# Side-chain swaps in a minibinder against a Bacteroidota plasmid stabilization protein

The target was a plasmid stabilization system protein from Bacteroidota.

Target sequence: MAFKVVIKPEAEQELLEALKWYDSKEINLGSELYFEISKLIDAIQENPNLFQKRYKDFRITFTKRFRYGIHYTLEKDIIYIHAILHTSQKSPK

Starting binder: QSPRLRRFKEISFEYLQLMHELKEMFRQGSHHDHHERQRRRQERQQKERRLRELMREFKKYPPELQREVHAEMERKFLEELRRQQQ

Predicted complex (target, then binder):
Amino acid sequence: MAFKVVIKPEAEQELLEALKWYDSKEINLGSELYFEISKLIDAIQENPNLFQKRYKDFRITFTKRFRYGIHYTLEKDIIYIHAILHTSQKSPK
Amino acid sequence: QSPRLRRFKEISFEYLQLMHELKEMFRQGSHHDHHERQRRRQERQQKERRLRELMREFKKYPPELQREVHAEMERKFLEELRRQQQ
């Protein structure tokens, strides 16, 4: 089954703010975060059920180097990326 | 300005262009067509490989200089985007 990925505006904004923050600390850090997020979204798209449900239909997976969680749901053949949050910022529940 | 500093500014500007393009590709999400998804994935990966090359080049410069040049080039890049969107 082919899955479509939709990035919600909140998740986009959260990523952009995180990238800007890390680039302000060291120019390479934002790009490293981007690479980890990009790889996880690819993994989600290949198998959206791979990662554990945490609440209702929400699933969360985490970057290895950084403490960011990607919060998503699967509705039919569409994967919605709802949030990209540092673990201290907690899910939108 | 020195040739080394000019080169660093040029690669910093390219870095910003690549990151802008990757952020736009992220915002767009995935394409519904399987073949177009594969083409876009390969394009994204090519941009990521170039970005990694630039990151290796940045390590040849002192961190304080990296931050200073990045801030200057970010201002110039944002001004260029504004002109293009008029």

All structures and outcomes below were computed rather than measured, so treat them as plausible but untested predictions.

## Helices 1 and 2 along the target

The first design combined R37Q+M55L, and its predicted binding was stronger than that of the starting binder. Both positions lay on binder helix 2. Met55 had rested against the target's Asn28, Ser31, Glu32 and Phe35, whereas the shorter Leu55 kept only Asn28 and Phe35. Binder Arg37 had grazed target Ala2 and Gln45, and Gln37 grazed just the latter. A less flexible leucine may have covered the aromatic ring more economically, but neither swap was tested alone. Both were carried forward into the template, the best design so far.

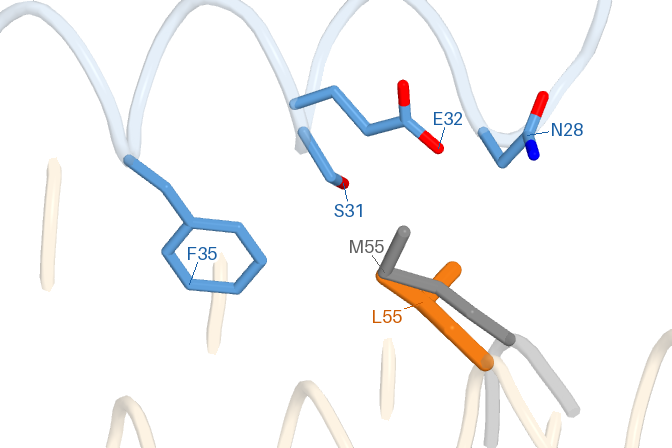
M55L beside target Asn28, Ser31, Glu32 and Phe35, with the old side chain in gray, the new one in orange and target residues in blue. In every panel, a dashed line is a polar contact in that particular model; a bond that most other predictions lack is treated as absent in the text.

R27W+R52M lowered predicted affinity relative to that template. On helix 1, Trp27 kept the arginine's contact with target Glu12 and added Leu16, while Met52 on helix 2 lay against target Phe35 as Arg52 had. Binder Gln37 gained a hydrogen bond to the backbone of target Val5, but binder Ser30 lost its own bonds there, and binder Phe26 left target Ile84. The bulky indole may have unsettled this end of helix 1, though either swap could have been responsible.

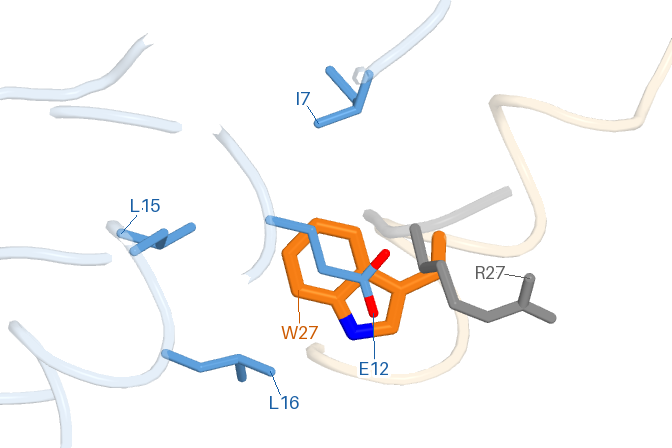
R27W with target Ile7, Glu12, Leu15 and Leu16.

With M19Q alone, the modelled interaction got weaker. Met19 on helix 1 had only brushed target Leu19, Ser31 and Tyr34. The glutamine formed hydrogen bonds to target Asp23 and Ser31, and binder Lys59 came against target Asn28. These gains did not explain the result, although exposed hydrogen bonds often add little because they replace bonds to water. Methionine stayed.

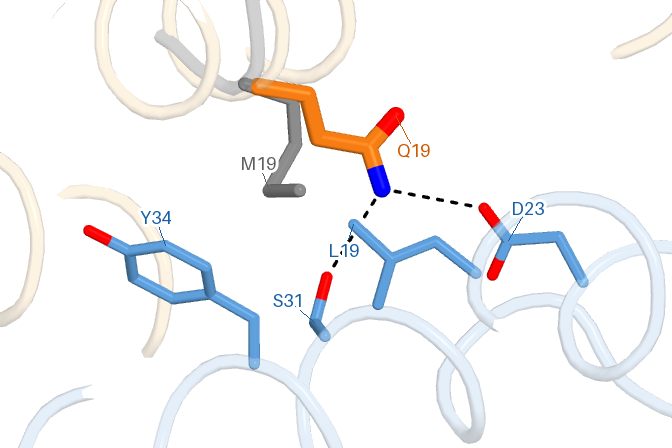
M19Q near target Leu19, Asp23, Ser31 and Tyr34.

G29I, near the end of helix 1, gave higher predicted affinity. Glycine, having no side chain, had scarcely reached Val5 and Ile7 on the target's strand, while isoleucine settled against Ile7. Its neighbours adjusted: binder Phe26, Arg27 and Ser30 picked up target Glu12, Leu16 and Val6, respectively. Phe26 also gave up target Ile41 and Ile84, and Ser30 lost its backbone-to-backbone bond with target Val5. Covering a hydrophobic spot on the strand probably outweighed those losses, and Ile29 joined the template.

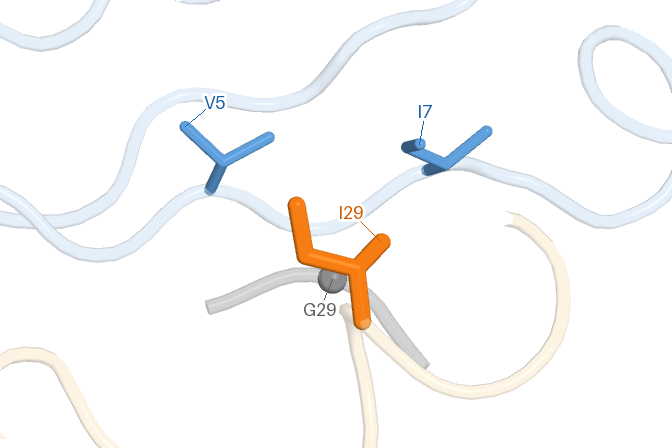
G29I next to target Val5 and Ile7.

## The target's Ser38 and Asp42, and the loop around Ile27

Predicted binding was far weaker for R44W+R67K. Arg44 on helix 2 had made a hydrogen bond to target Ser38 and a salt bridge with Asp42. Tryptophan still bonded to Ser38 and leaned on target Tyr34, but had no charge to offer the aspartate. Binder Arg41 also lost its salt bridge with target Glu46, while binder Phe26 regained target Ile41. On helix 3, Lys67 lost the faint contact that arginine had made with target Ile27. The missing charge pairs seemed the likeliest cause, although this design could not separate the swaps.

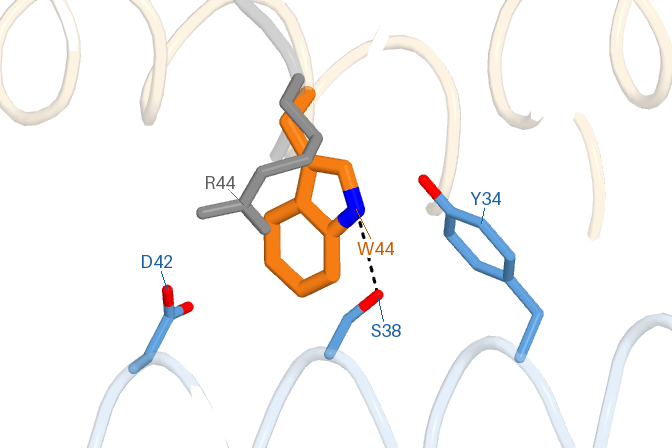
R44W with target Tyr34, Ser38 and Asp42.

M19Q, now on the template containing Ile29, left predicted affinity about the same. Binder Met19 had been resting on target Ser31. Glutamine again bonded to target Asp23 and Ser31, and binder Lys59 again met target Asn28. The same new contacts had accompanied a loss earlier, so the swap's effect appeared to depend on its background. It was not kept.

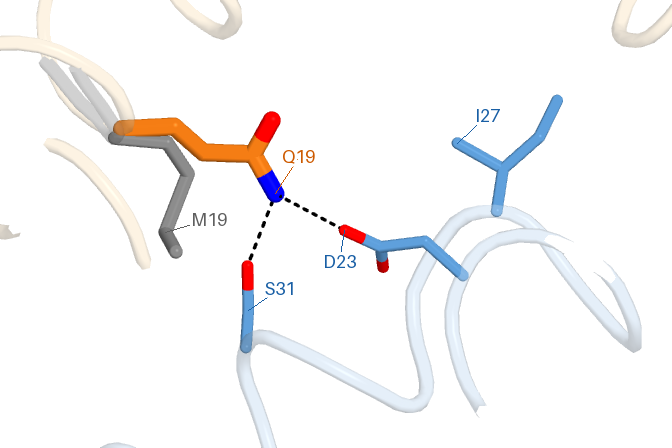
M19Q among target Asp23, Ile27 and Ser31.

The next design carried Y15I on helix 1, and the modelled interaction got stronger. Tyr15 had made a hydrogen bond to the backbone of target Ile27, whereas Ile15 merely skimmed target Asn28. Binder Met19 gained contact with target Tyr34, and binder Arg41 lost a hydrogen bond to target Gln45. Removing a large ring beside the target's loop may have let the helix sit more comfortably, even at the price of polar contacts. This design became the template.

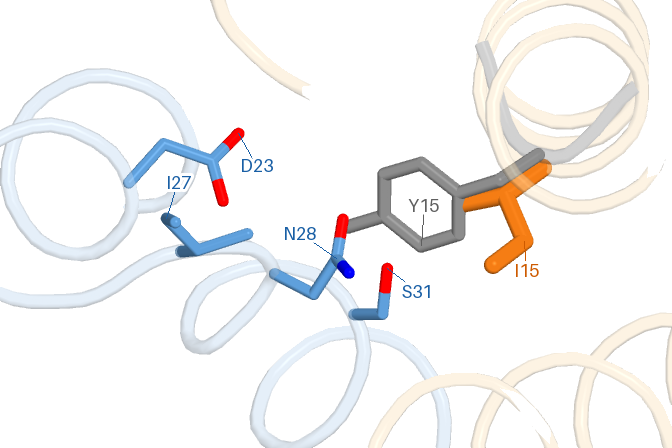
Y15I with target Asp23, Ile27, Asn28 and Ser31.

R44V made predicted affinity far lower. The short, neutral valine lost both the hydrogen bond to target Ser38 and the salt bridge with Asp42, and hardly reached target Tyr34. The binder shifted, its Ser30 leaving target Val6 and its His34 leaving target Ala2 and Phe3. As a single swap, this tied the loss to position 44 and suggested that the arginine helped hold the whole binder in place.

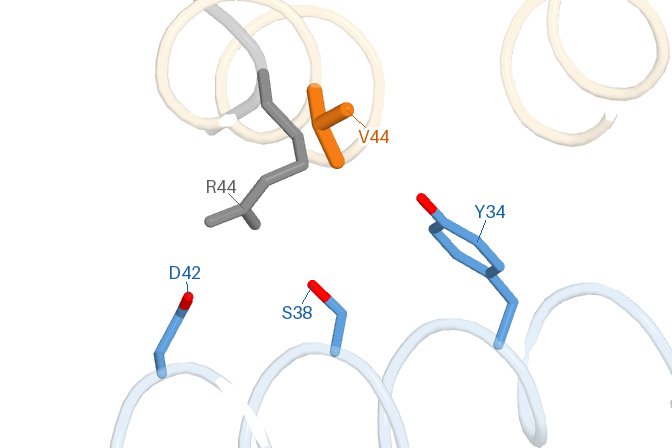
R44V facing target Tyr34, Ser38 and Asp42.

Predicted binding was essentially unchanged by I15Q. Glutamine turned the isoleucine's light touch on target Asn28 into a hydrogen bond, with no evident benefit. Since polar and nonpolar side chains did equally well, avoiding tyrosine's bulk probably mattered more here than any particular contact. The template kept Ile15.

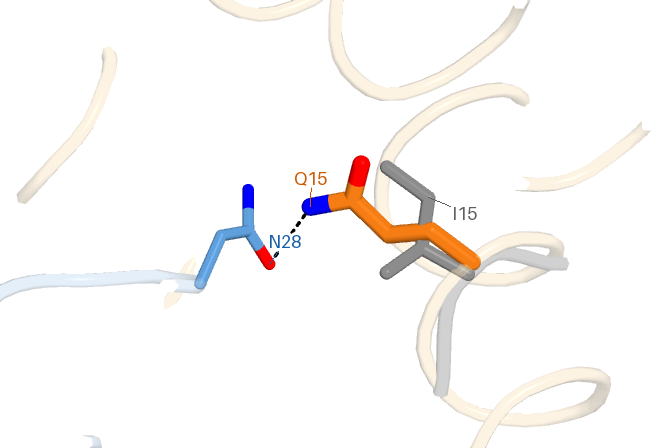
I15Q beside target Asn28.

## The target's first strand and helix, and Phe35

R27Y+L51I weakened the modelled interaction. Binder Tyr27 covered target Glu12 and Leu16 just as arginine had, and Ile51 on helix 2 retained the leucine's contact with target Phe35. The differences lay elsewhere: binder Gln37 came off target Lys4, binder Glu48 lost its hydrogen bond to target Tyr34, and binder Leu55 left Phe35, although binder Arg41 regained its bond to target Gln45. Either a rigid ring at 27 or branching close to the backbone at 51 could have disturbed the fit.

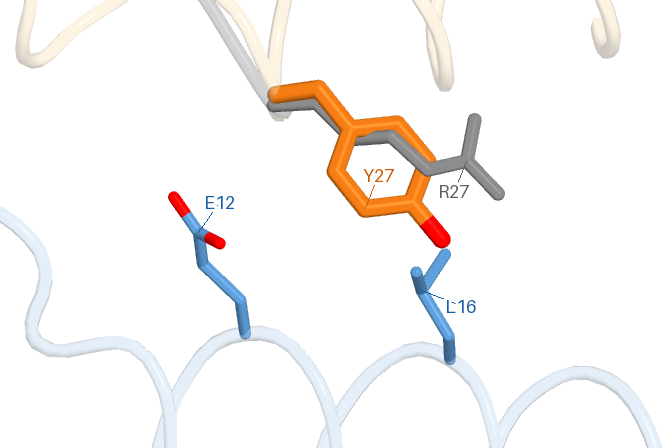
R27Y with target Glu12 and Leu16.

H34Y, early in helix 2, made no real difference to predicted affinity. The histidine had lain across target Ala2, Phe3 and Lys4, and tyrosine kept Ala2 and Phe3. Farther away, binder Lys59 gained a salt bridge with target Glu26. Either ring seemed adequate against the target's N-terminus, and histidine remained in the template.

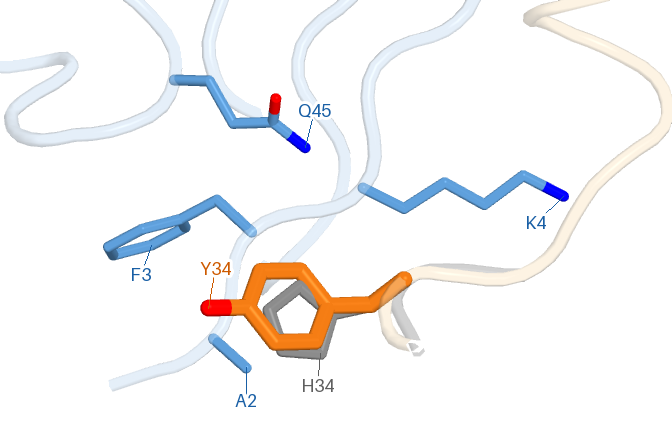
H34Y near target Ala2, Phe3, Lys4 and Gln45.

The F26Y+L51R design had much weaker predicted binding. Phe26 on helix 1 had contacted target Ile7, Glu12 and Leu15, while Tyr26 sat against target Leu15 and Tyr34. Binder Leu51 had rested on target Phe35, but arginine found no stable partner. Binder Lys23 and Arg27 both lost target Leu16, and binder His34 lost target Lys4. Each swap brought a polar group to a largely hydrophobic patch, which was plausibly costly, but their separate shares were unknown.

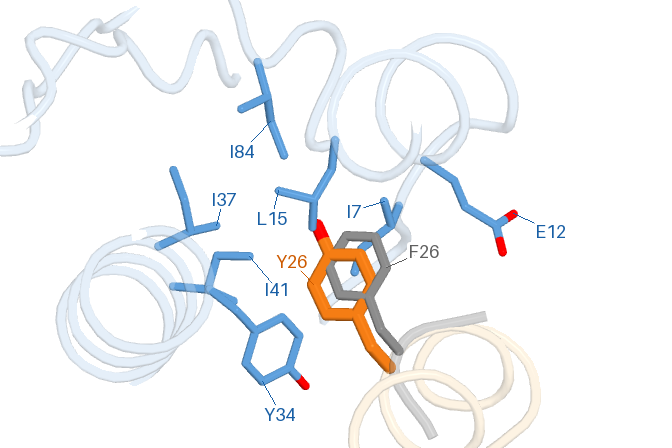
F26Y among target Ile7, Glu12, Leu15, Tyr34, Ile37, Ile41 and Ile84.

With F26V, the modelled interaction held about level. Valine kept target Leu15 but no longer reached Ile7 or Glu12. The aromatic ring was apparently dispensable, and a smaller hydrophobic side chain could serve despite touching less of the target. With nothing gained, Phe26 stayed.

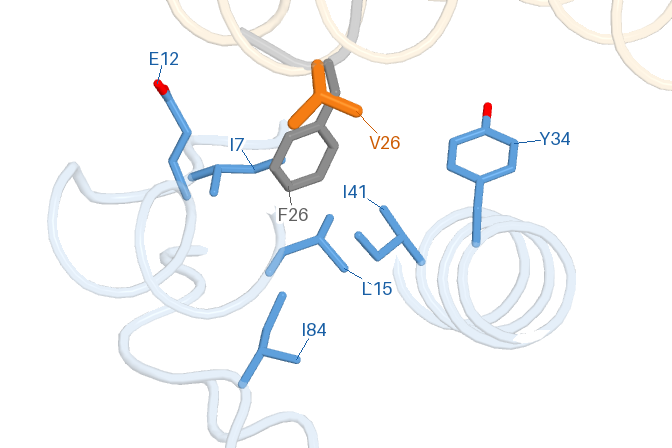
F26V with target Ile7, Glu12, Leu15, Tyr34, Ile41 and Ile84.

## The target's Tyr34 helix and the rims of the interface

Predicted affinity fell sharply with R44E+R52E. In the template, Arg44 had engaged target Ser38 and Asp42, and Arg52 had lain on target Phe35. The new binder could not be placed reliably on the target, so its contacts could not be read. Repulsion between binder Glu44 and target Asp42 was a reasonable inference, and losing Arg44 had already been costly alone, but the swap at 52 may have contributed.

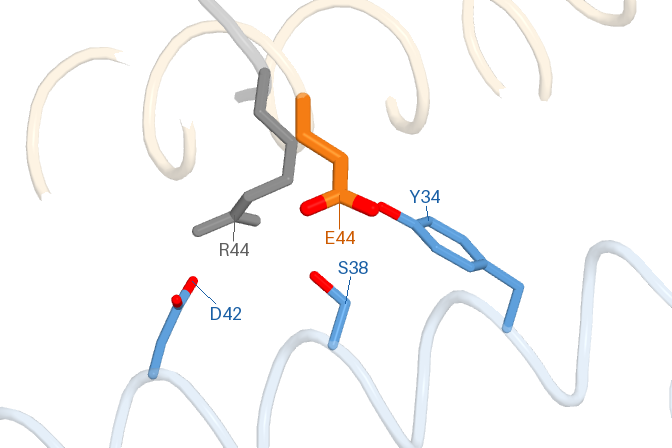
R44E, overlaid on the template's pose, with target Tyr34, Ser38 and Asp42.

L22W on helix 1 gave weaker predicted binding. Leucine had sat against target Tyr34. Tryptophan kept that contact, reached target Phe35 and added a backbone hydrogen bond to Tyr34. However, binder Glu48 lost both its hydrogen bond and its packing with that tyrosine, and binder Arg27 traded target Leu16 for a salt bridge with Glu12. The indole probably made its new contacts by crowding out an established partner.

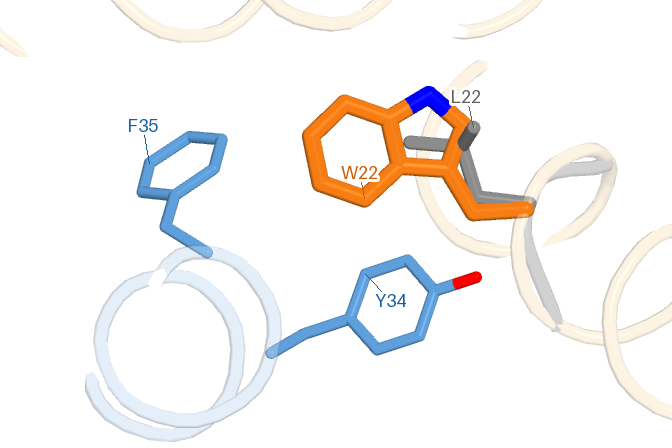
L22W beside target Tyr34 and Phe35.

On the template containing Ile15, M19Q left predicted binding much as it was. Methionine's packing against target Ser31 and Tyr34 gave way to hydrogen bonds with target Asn28 and Ser31. Binder Lys59 paired with target Glu26, while binder His34 lost target Phe3. The polar gains and packing losses appeared to cancel, and Met19 was retained.

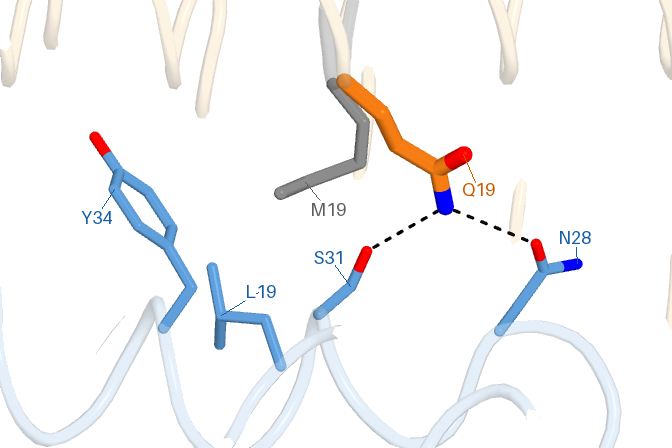
M19Q with target Leu19, Asn28, Ser31 and Tyr34.

F58M, late in helix 2, hardly moved predicted affinity. Phenylalanine had rested on target Ile27, whereas methionine only brushed Asn28, and binder Arg67 also came away from Ile27. Those contacts with the loop seemed to contribute little. The template was unchanged.

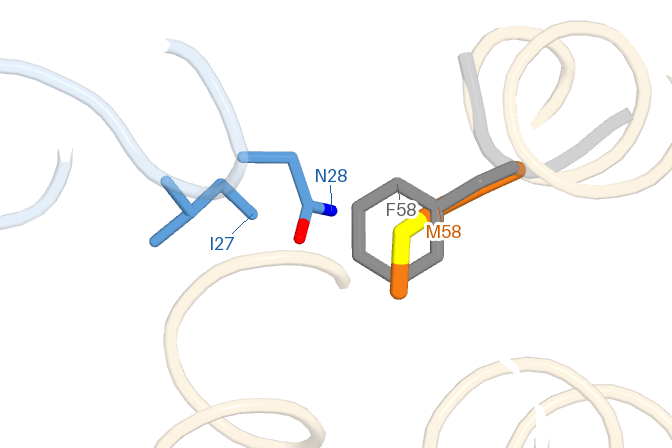
F58M near target Ile27 and Asn28.

The modelled interaction was about as strong with H34W as without it. Like tyrosine before it, tryptophan covered target Ala2 and Phe3 but lost the histidine's contact with Lys4. This rim appeared to have room for a larger ring without rewarding it, and the swap was not adopted.

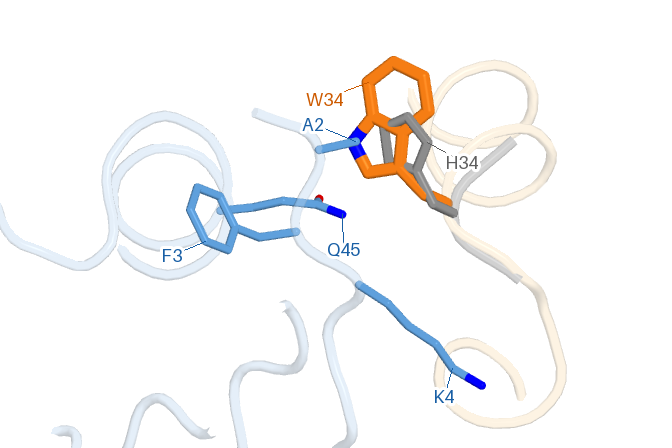
H34W with target Ala2, Phe3, Lys4 and Gln45.

## The whole interface

The best design overall carried Y15I+G29I+R37Q+M55L. Its predicted binding was far stronger than that of the starting binder, and its interface was modelled with confidence.

Final sequence: QSPRLRRFKEISFEILQLMHELKEMFRQISHHDHHEQQRRRQERQQKERRLRELLREFKKYPPELQREVHAEMERKFLEELRRQQQ

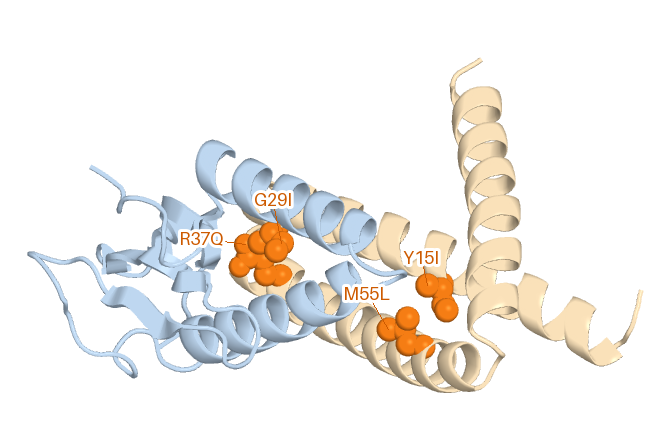
The final complex, with the target in pale blue, the binder in pale orange and side chains that differ from the start as orange spheres.

The predictions most clearly favored arginine at binder position 44, long and positively charged, reaching target Ser38 and Asp42. Every design that replaced it had far lower predicted affinity. Beside it, binder Arg41 paired with target Asp42 and Glu46, and binder Glu48 bonded to target Tyr34 and Ser38, though neither was swapped.

Around that polar core, the predictions favored medium-sized hydrophobic side chains: Ile29 on the target's Val5 and Ile7, Leu22 on its Tyr34 and, on evidence from paired swaps only, Leu51 and Leu55 on its Phe35. Binder position 26 accepted phenylalanine or valine, and position 15 did better with isoleucine or glutamine than with tyrosine. Positions 34 and 58 tolerated the swaps tried, while glutamine at 19 never helped.

Besides the loss of Arg44, the predictions argued against tryptophan at 22. Less certainly, because those swaps came in pairs, they disfavored large rings at 27 and added polarity at 26 or 51. Overall they favored covering hydrophobic patches without crowding the neighbours over simply adding hydrogen bonds.